The starting design was a 122-residue nanobody, modelled against a patch of helix, loop and strand on an antibiotic biosynthesis monooxygenase from Microbulbifer. None of these binders was made or assayed; all structures and outcomes are computed predictions.

Target sequence: MVHLFLRGNVKDFNAWYKVFTEFMPKLKQMGATTTSVYREINNHRDVTVIHEFASKEDAIKYVNNPEVQEVRNQAGVLAPPQVWYTEIQ

Starting nanobody: QVQLQESGGGLVQAGGSLRLSCTTSGFTLSGYWLSWFRQAPGEEREFVGAIVGAGGYRYYADSVKGRFTISRDNAKNTFYLQMNSLKTEDTAVYYCAAYDTYRAYSDNYYYWGQGTQVTVSS

Modelled complex:
Amino acid sequence: MVHLFLRGNVKDFNAWYKVFTEFMPKLKQMGATTTSVYREINNHRDVTVIHEFASKEDAIKYVNNPEVQEVRNQAGVLAPPQVWYTEIQ
Amino acid sequence: QVQLQESGGGLVQAGGSLRLSCTTSGFTLSGYWLSWFRQAPGEEREFVGAIVGAGGYRYYADSVKGRFTISRDNAKNTFYLQMNSLKTEDTAVYYCAAYDTYRAYSDNYYYWGQGTQVTVSS
């Protein structure tokens, strides 16, 4: 079980969240079993997302998926996100 | 083992063009997220743009969008920054960098070149 942490900056949180929410059915099809969204308290453009995947391989496929990369651009993600592949202890 | 080396920097007049190259070794370009950064004296390093993934998705900072283009040539292990309509504000040391999405420890896995100076004169 892998928790994928993604942190990045977006142009506008509400616009990003709308596109992200519309993408969630496809995200689940790609293997994301849970999703949590956070934003920095003092900077709502600084967004962190946590996804759960069955394996690191599945998380890597998601991170590098061309459709996901296009959706990030459409949603107003300003640069490639920071990525962590983690596990619960 | 992973090495990046910038080339193509120099002096250019405002409004001119310059093409930077980042020659790489020790990895396959399409397996990494490839970026350009720049740093002017006394300032923090600034994101310029990136080309990511097998599909070659590109990101650009607002300050360079429409003027700069990133491309890559996987066969030559080289990626490029084409800089058009240069302004004096573009004067900086430009760094290429590669991010290993497989290991993906935040900034700890960013590999950096040595930098190349770009000077834009009025």

Numbering runs sequentially along each chain and follows no antibody scheme. The binder's Trp33 (CDR1), Phe47 (framework), Ala50, Val52 and Tyr59 (CDR2) gathered around Pro80 in a target loop. Binder Tyr57 lay against the target's helical Gln69, Glu70 and Asn73. From CDR3, Tyr99, Thr101 and Ala104 met the target strand at Val83 and Tyr85, while Tyr102 reached target Lys56 and Ile60.

The A104W mutant, altered in CDR3, was predicted to bind less strongly than the starting design. Ala104 had rested against target Val83 and Tyr85, and with tryptophan there the binder could not be placed reliably. An indole was presumably too bulky so close to the strand. The starting sequence remained the working design.

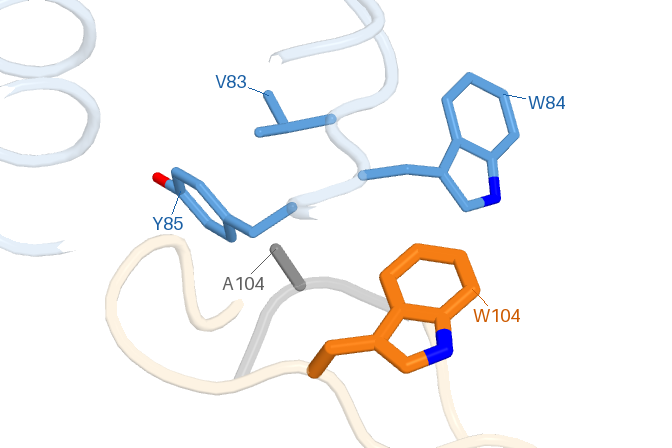
A104W is shown beside target Val83, Trp84 and Tyr85, with the old side chain in gray, the new one in orange and target residues in blue. Here and below, any dashes link polar atoms that lie close in one sampled model; some don't hold up in repeat predictions, and the text doesn't count them.

The binder with Y57L/Y59F was predicted to underperform the working design by a wide margin. Tyr57 had covered target Gln69, Glu70 and Asn73, and Tyr59 had covered target Ala79 and Pro80. The mutant had no dependable pose. Both mutations removed a hydroxyl from CDR2, which may have suited the polar helix poorly, but their effects were not separated here.

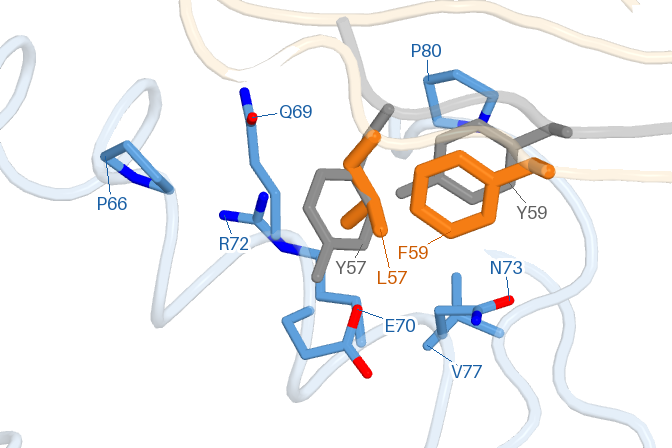
Y57L/Y59F is shown with target Gln69, Glu70, Asn73 and Pro80.

With V52G/G53R/Y59T, the computed affinity for the target fell steeply. Binder Val52 and Tyr59 had both touched target Pro80, while Gly53 only grazed target Gln69. No convincing complex emerged. Shrinking two side chains around the proline plausibly cost nonpolar contact, although the large arginine could also have interfered.

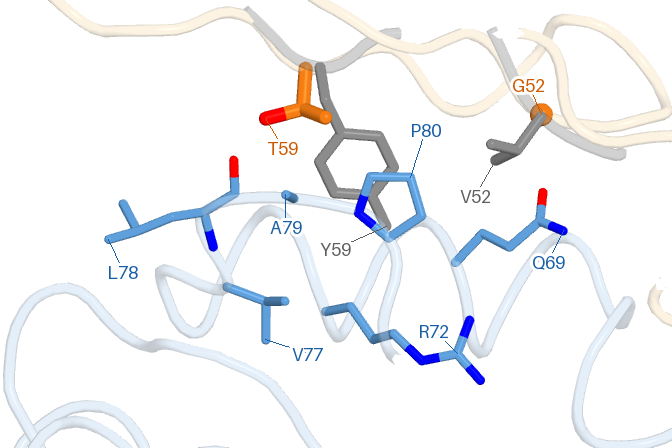
V52G and Y59T are overlaid on the earlier design's pose, near target Gln69, Ala79 and Pro80.

Given Y59F alone, the mutant was expected to fall short of the working design in binding. It kept the ring that had contacted target Ala79 and Pro80, yet its placement became uncertain. This suggested that the hydroxyl mattered, although the starting contacts showed no hydrogen bond to explain why.

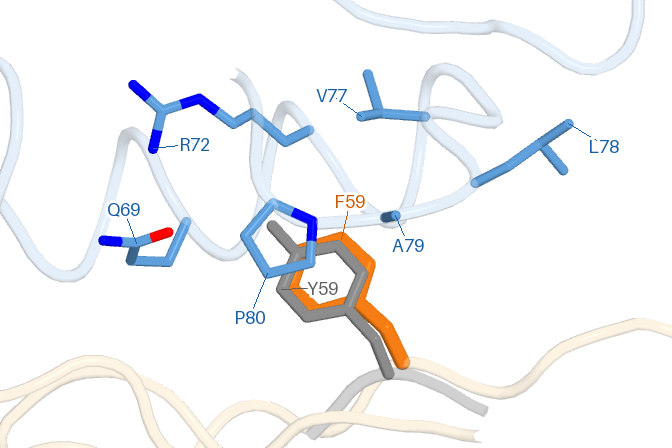
Y59F is shown beside target Arg72 and the target loop from Val77 to Pro80.

In the model, the Y57D mutant seemed to bind far less strongly than the working design. Tyrosine had lain across target Gln69, Glu70 and Asn73, and the aspartate version found no settled position. A negative charge beside target Glu70 was a likely liability.

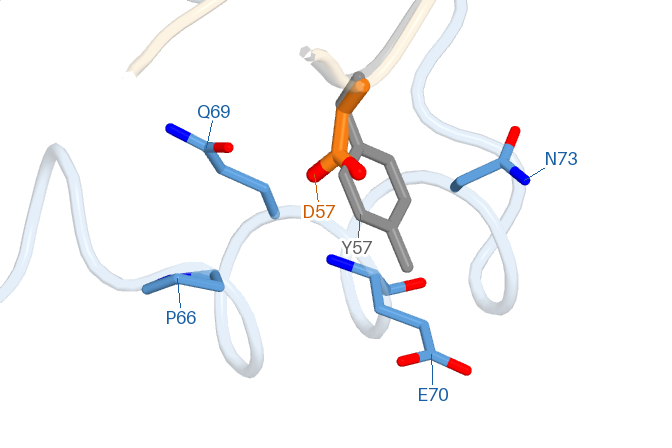
Y57D is superimposed on the earlier design's pose, with target Pro66, Gln69, Glu70 and Asn73.

The D107L mutant was computed to bind about as strongly as the working design. Asp107 in CDR3 had made no lasting contact, and leucine only brushed target Trp84. The position appeared too peripheral for a hydrophobic side chain to bury much surface, and the mutation was not kept.

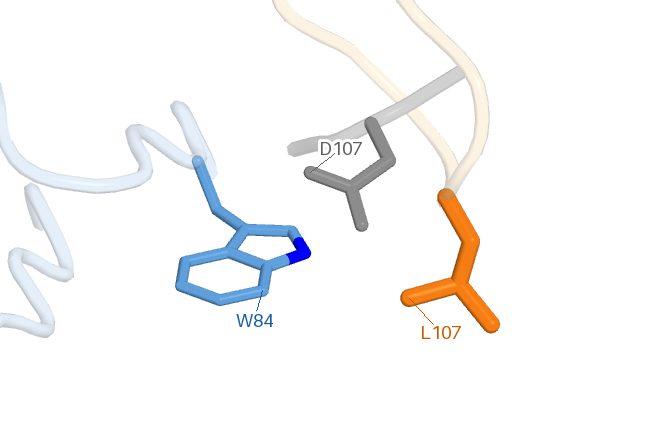
D107L is shown near target Trp84, with the old binder laid onto the new pose.

The binder with V52N/G53Q substantially underperformed the working design in predicted binding. Val52 had sat against target Pro80 and Gly53 had skimmed target Gln69, but the new contacts could not be assigned. A polar amide may have been a poor partner for the proline ring, or glutamine may have disturbed CDR2.

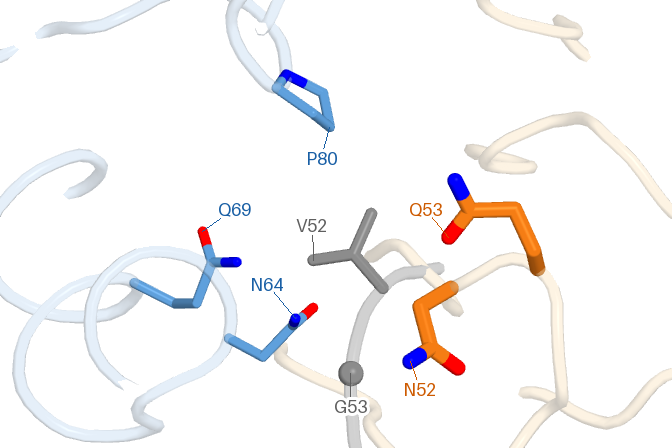
V52N/G53Q is shown with target Asn64, Gln69 and Pro80.

With W33I/R103G, the modelled affinity dropped. Binder Trp33 had spanned target Val63, Pro80, Pro81 and Val83, whereas Arg103 scarcely reached target Tyr85. The mutant gave no trustworthy pose. Loss of the broad indole was the more obvious explanation, though glycine could also have loosened CDR3.

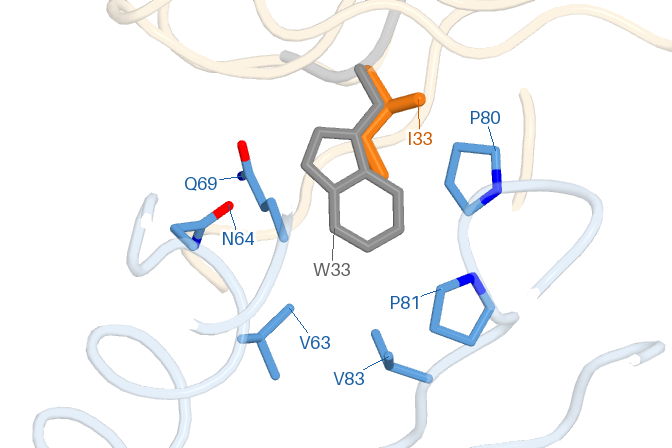
W33I is shown among target Val63, Pro80, Pro81 and Val83.

Given Y57T/Y102T, the mutant was expected to surpass the working design in binding. Thr57 stayed against target Gln69 and Asn73 and formed a hydrogen bond to target Glu70. Thr102 preserved both the backbone hydrogen bond to target Lys56 and the contact with target Ile60, and binder Tyr59 now reached target Asn73. A compact, uncharged side chain seemed to suit the helix at position 57, but neither mutation was tried alone. This mutant became the working design.

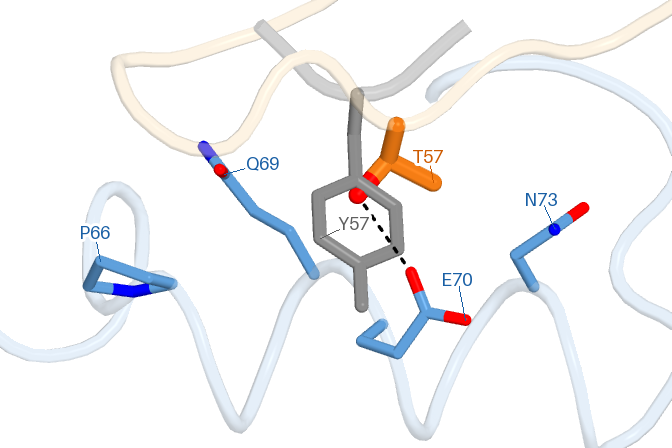
Y57T is shown against target Pro66, Gln69, Glu70 and Asn73.

The A104S mutant appeared, by prediction, to bind more strongly than this new working design. Ala104 had by then been lying against target Trp84 and Tyr85. Serine kept the Trp84 contact and hydrogen-bonded to the target backbone at Tyr85. Binder Tyr105 also settled against target Gln82 and paired backbone to backbone with target Val83, while the backbone of binder Arg58 bonded to target Asn73. A small hydroxyl side chain apparently helped seat CDR3 along the strand. A104S was carried forward.

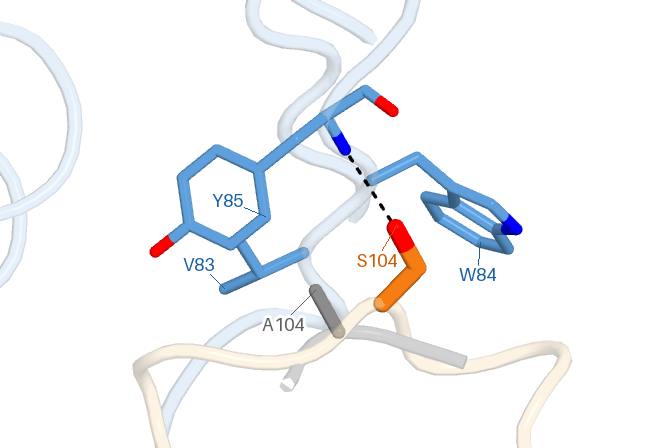
A104S is shown alongside target Val83, Trp84 and Tyr85.

The R58T/T101P/Y109N mutant was predicted to bind more strongly than the working design. Thr58 retained the backbone hydrogen bond to target Asn73. Pro101 traded threonine's hydrogen bond to target Asn64 for packing against it, and kept the backbone bond to target Tyr85. Binder position 109 had no stable contact before or after. The contacts did not explain the gain, though proline may have stiffened CDR3 in a useful shape. All three mutations entered the working design.

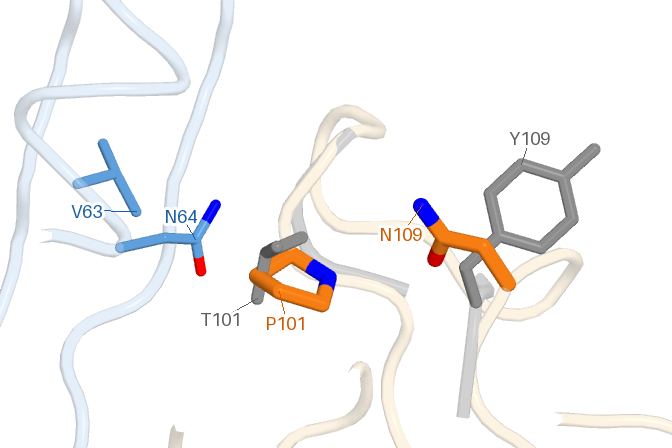
T101P and Y109N are shown with target Val63 and Asn64.

The binder with P101S/S104P was computed to bind much more weakly than the working design. Pro101 had engaged target Asn64 and Tyr85, and Ser104 had engaged target Trp84 and the Tyr85 backbone. No reliable arrangement remained. Proline at 104 offered neither a hydroxyl nor a backbone NH, and moving the rigid residue along CDR3 may have distorted its fit to the strand.

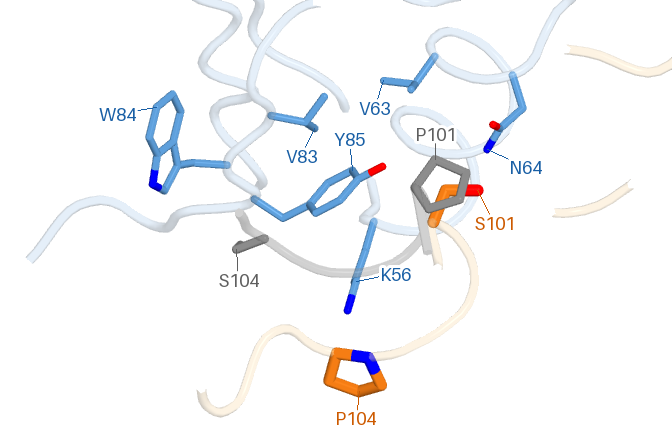
P101S/S104P is laid onto the earlier design's pose, near target Asn64, Val83, Trp84 and Tyr85.

With S30D/R103L, the predicted affinity stayed about where it was. Position 30 in CDR1 made no consistent contact as either residue, and Leu103, like arginine, only grazed target Val83 and Tyr85. Charge at these outlying positions seemed to matter little. Neither mutation was kept.

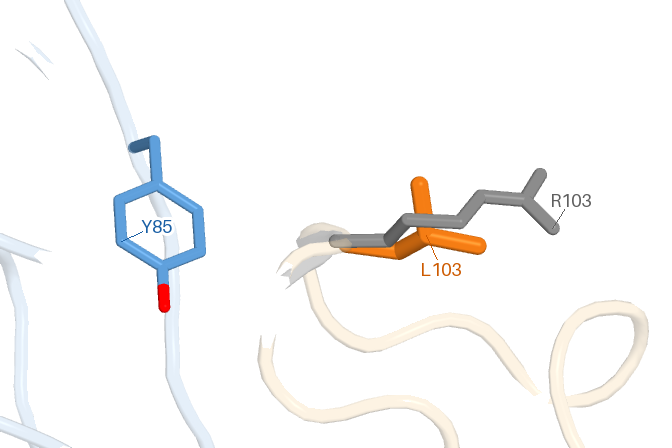
R103L is shown next to target Tyr85.

Given G53Y/Y59N/Y105W, the mutant was expected to roughly equal the working design in binding. Tyr53 reached target Asn64 and Pro66, where glycine had only skimmed target Gln69. Asn59 gave up tyrosine's packing on target Val77, Ala79 and Pro80, instead touching target Asn73 and hydrogen-bonding to the target backbone at Val77 and Leu78. Trp105 kept tyrosine's strand contacts and added a backbone hydrogen bond to target Trp84.

Elsewhere, binder Phe37 and Phe47 gained contact with target Ala79 and Leu78, respectively, and binder Asp62 formed a salt bridge with target Lys11. Binder Thr57 lost its packing on target Asn73, as did binder Pro101 on target Asn64. Gains and losses apparently cancelled, and the working design was unchanged.

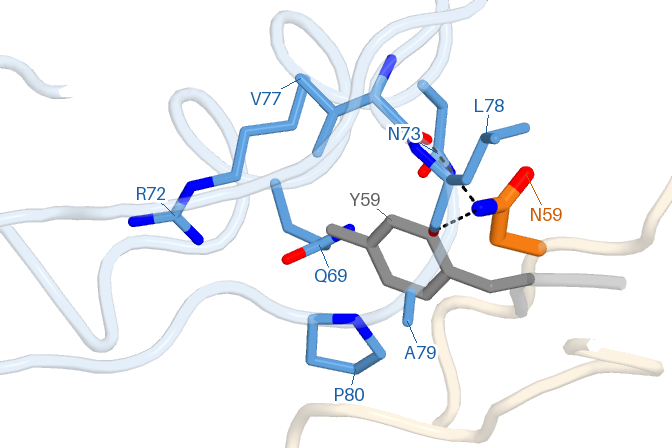
Y59N is shown with target Asn73, Val77, Leu78, Ala79 and Pro80.

The S30D single mutant seemed in the model to bind about as strongly as the working design. Neither serine nor aspartate held a contact with the target, consistent with a position outside the interface. Ser30 stayed.

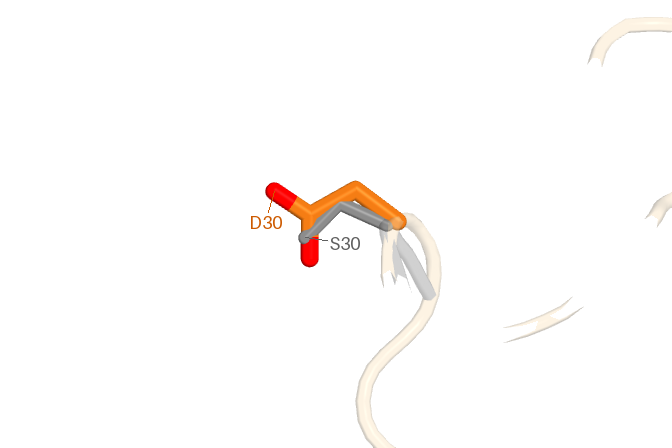
S30D is shown with no target residue close enough to be drawn.

The L29N/R103L mutant was expected to bind about as well as the working design. Position 29 in CDR1 had no persistent target contact in either form, and Leu103 again just brushed target Val83 and Tyr85. The interface had hardly changed, and the pair was not adopted.

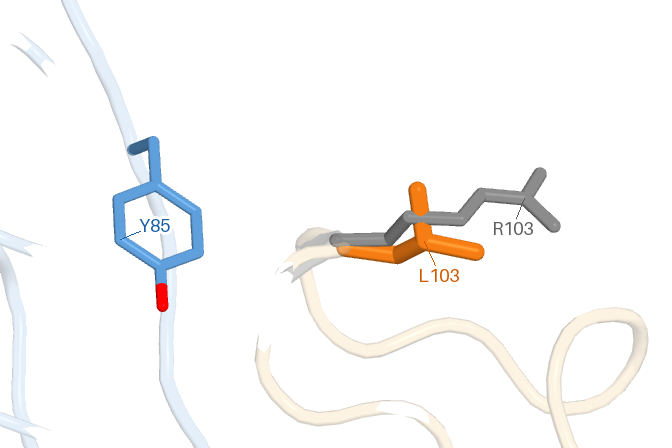
The R103L mutation is shown near target Tyr85.

The binder with T102V/R103W was predicted to underperform the working design severely. Thr102 had rested on target Ile60, and Arg103 had lain at the fringe of target Val83 and Tyr85. The mutant could not be positioned with confidence. Since leucine had been tolerated at 103, lost charge was an unlikely cause. The bulk of tryptophan, the missing hydroxyl at 102, or both could have been responsible.

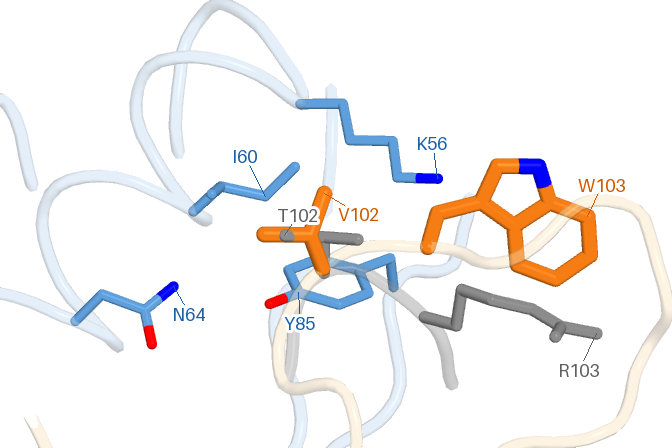
T102V/R103W is overlaid on the earlier design's pose, with target Lys56, Ile60, Asn64 and Tyr85.

With T57V/Y105N, the computed affinity was essentially unchanged. Val57 kept contact with target Gln69 and Asn73 but lost the packing and hydrogen bond with target Glu70. Asn105 still touched target Gln82 and Trp84 and kept the backbone pairing with target Val83. This suggested that a compact branched shape mattered more than the hydroxyl at 57, and that position 105 did not need a ring. The working design was retained.

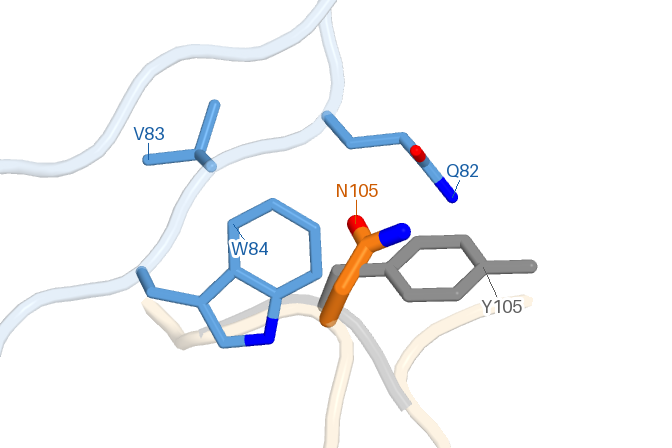
Y105N is shown along target Gln82, Val83 and Trp84.

Given T102S, the mutant was expected to match the working design in binding. Serine lay against target Ile60 as threonine had, so the methyl group appeared dispensable. Thr102 was kept.

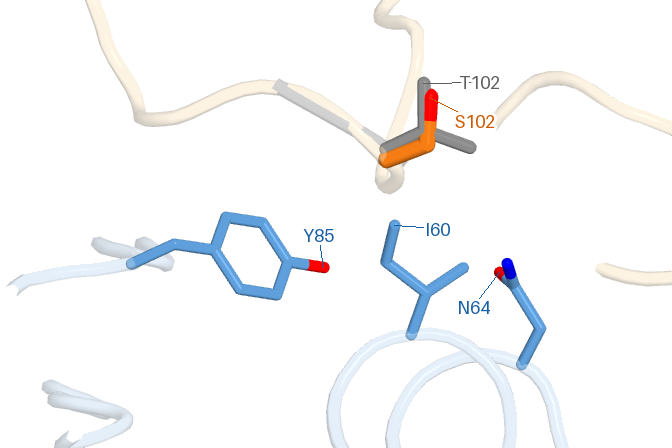
T102S is shown with target Ile60, Asn64 and Tyr85.

The best design overall carried Y57T/R58T/T101P/Y102T/A104S/Y109N. It was predicted to bind far better than the starting nanobody, with moderate confidence in the modelled interface.

Final nanobody: QVQLQESGGGLVQAGGSLRLSCTTSGFTLSGYWLSWFRQAPGEEREFVGAIVGAGGTTYYADSVKGRFTISRDNAKNTFYLQMNSLKTEDTAVYYCAAYDPTRSYSDNNYYWGQGTQVTVSS

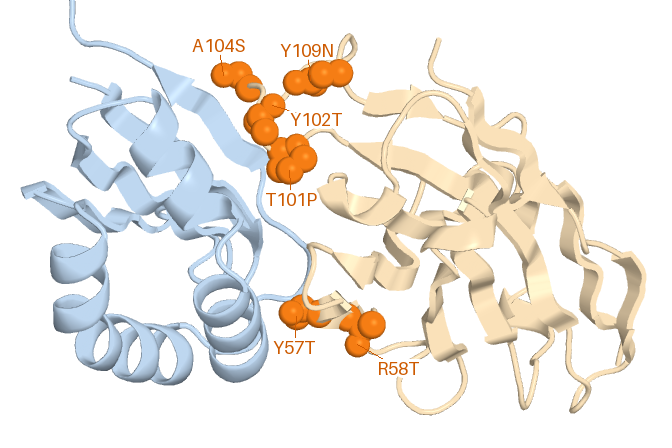
The whole final complex is shown with the target in pale blue, the binder in pale orange and the side chains that differ from the start as orange spheres.

Taken together, the predictions favored a largely nonpolar cradle for target Pro80 and its neighbors, built from binder Trp33, Phe47, Ala50, Val52 and Tyr59. Mutants that replaced Trp33 or Val52 all lost ground, though each carried other changes. At binder position 59, tyrosine was preferred to phenylalanine, and asparagine was tolerated in a combination where it bonded to the target loop's backbone. Against the target helix at Gln69, Glu70 and Asn73, binder position 57 did best in designs with threonine or valine, and poorly with aspartate or with leucine alongside Y59F.

Along the target strand from Gln82 to Tyr85, the predictions favored a CDR3 lying close enough to hydrogen-bond to the backbone. Ser104 was the only gain traced to a single mutation, and it sat between Pro101 and a backbone pairing at position 105 that accepted varied side chains. Threonine or serine at binder position 102 sufficed against target Ile60. The changes to avoid were tryptophan at 104 and the pairs P101S/S104P and T102V/R103W, while those tried at the outlying binder positions 29, 30 and 107 offered no predicted benefit.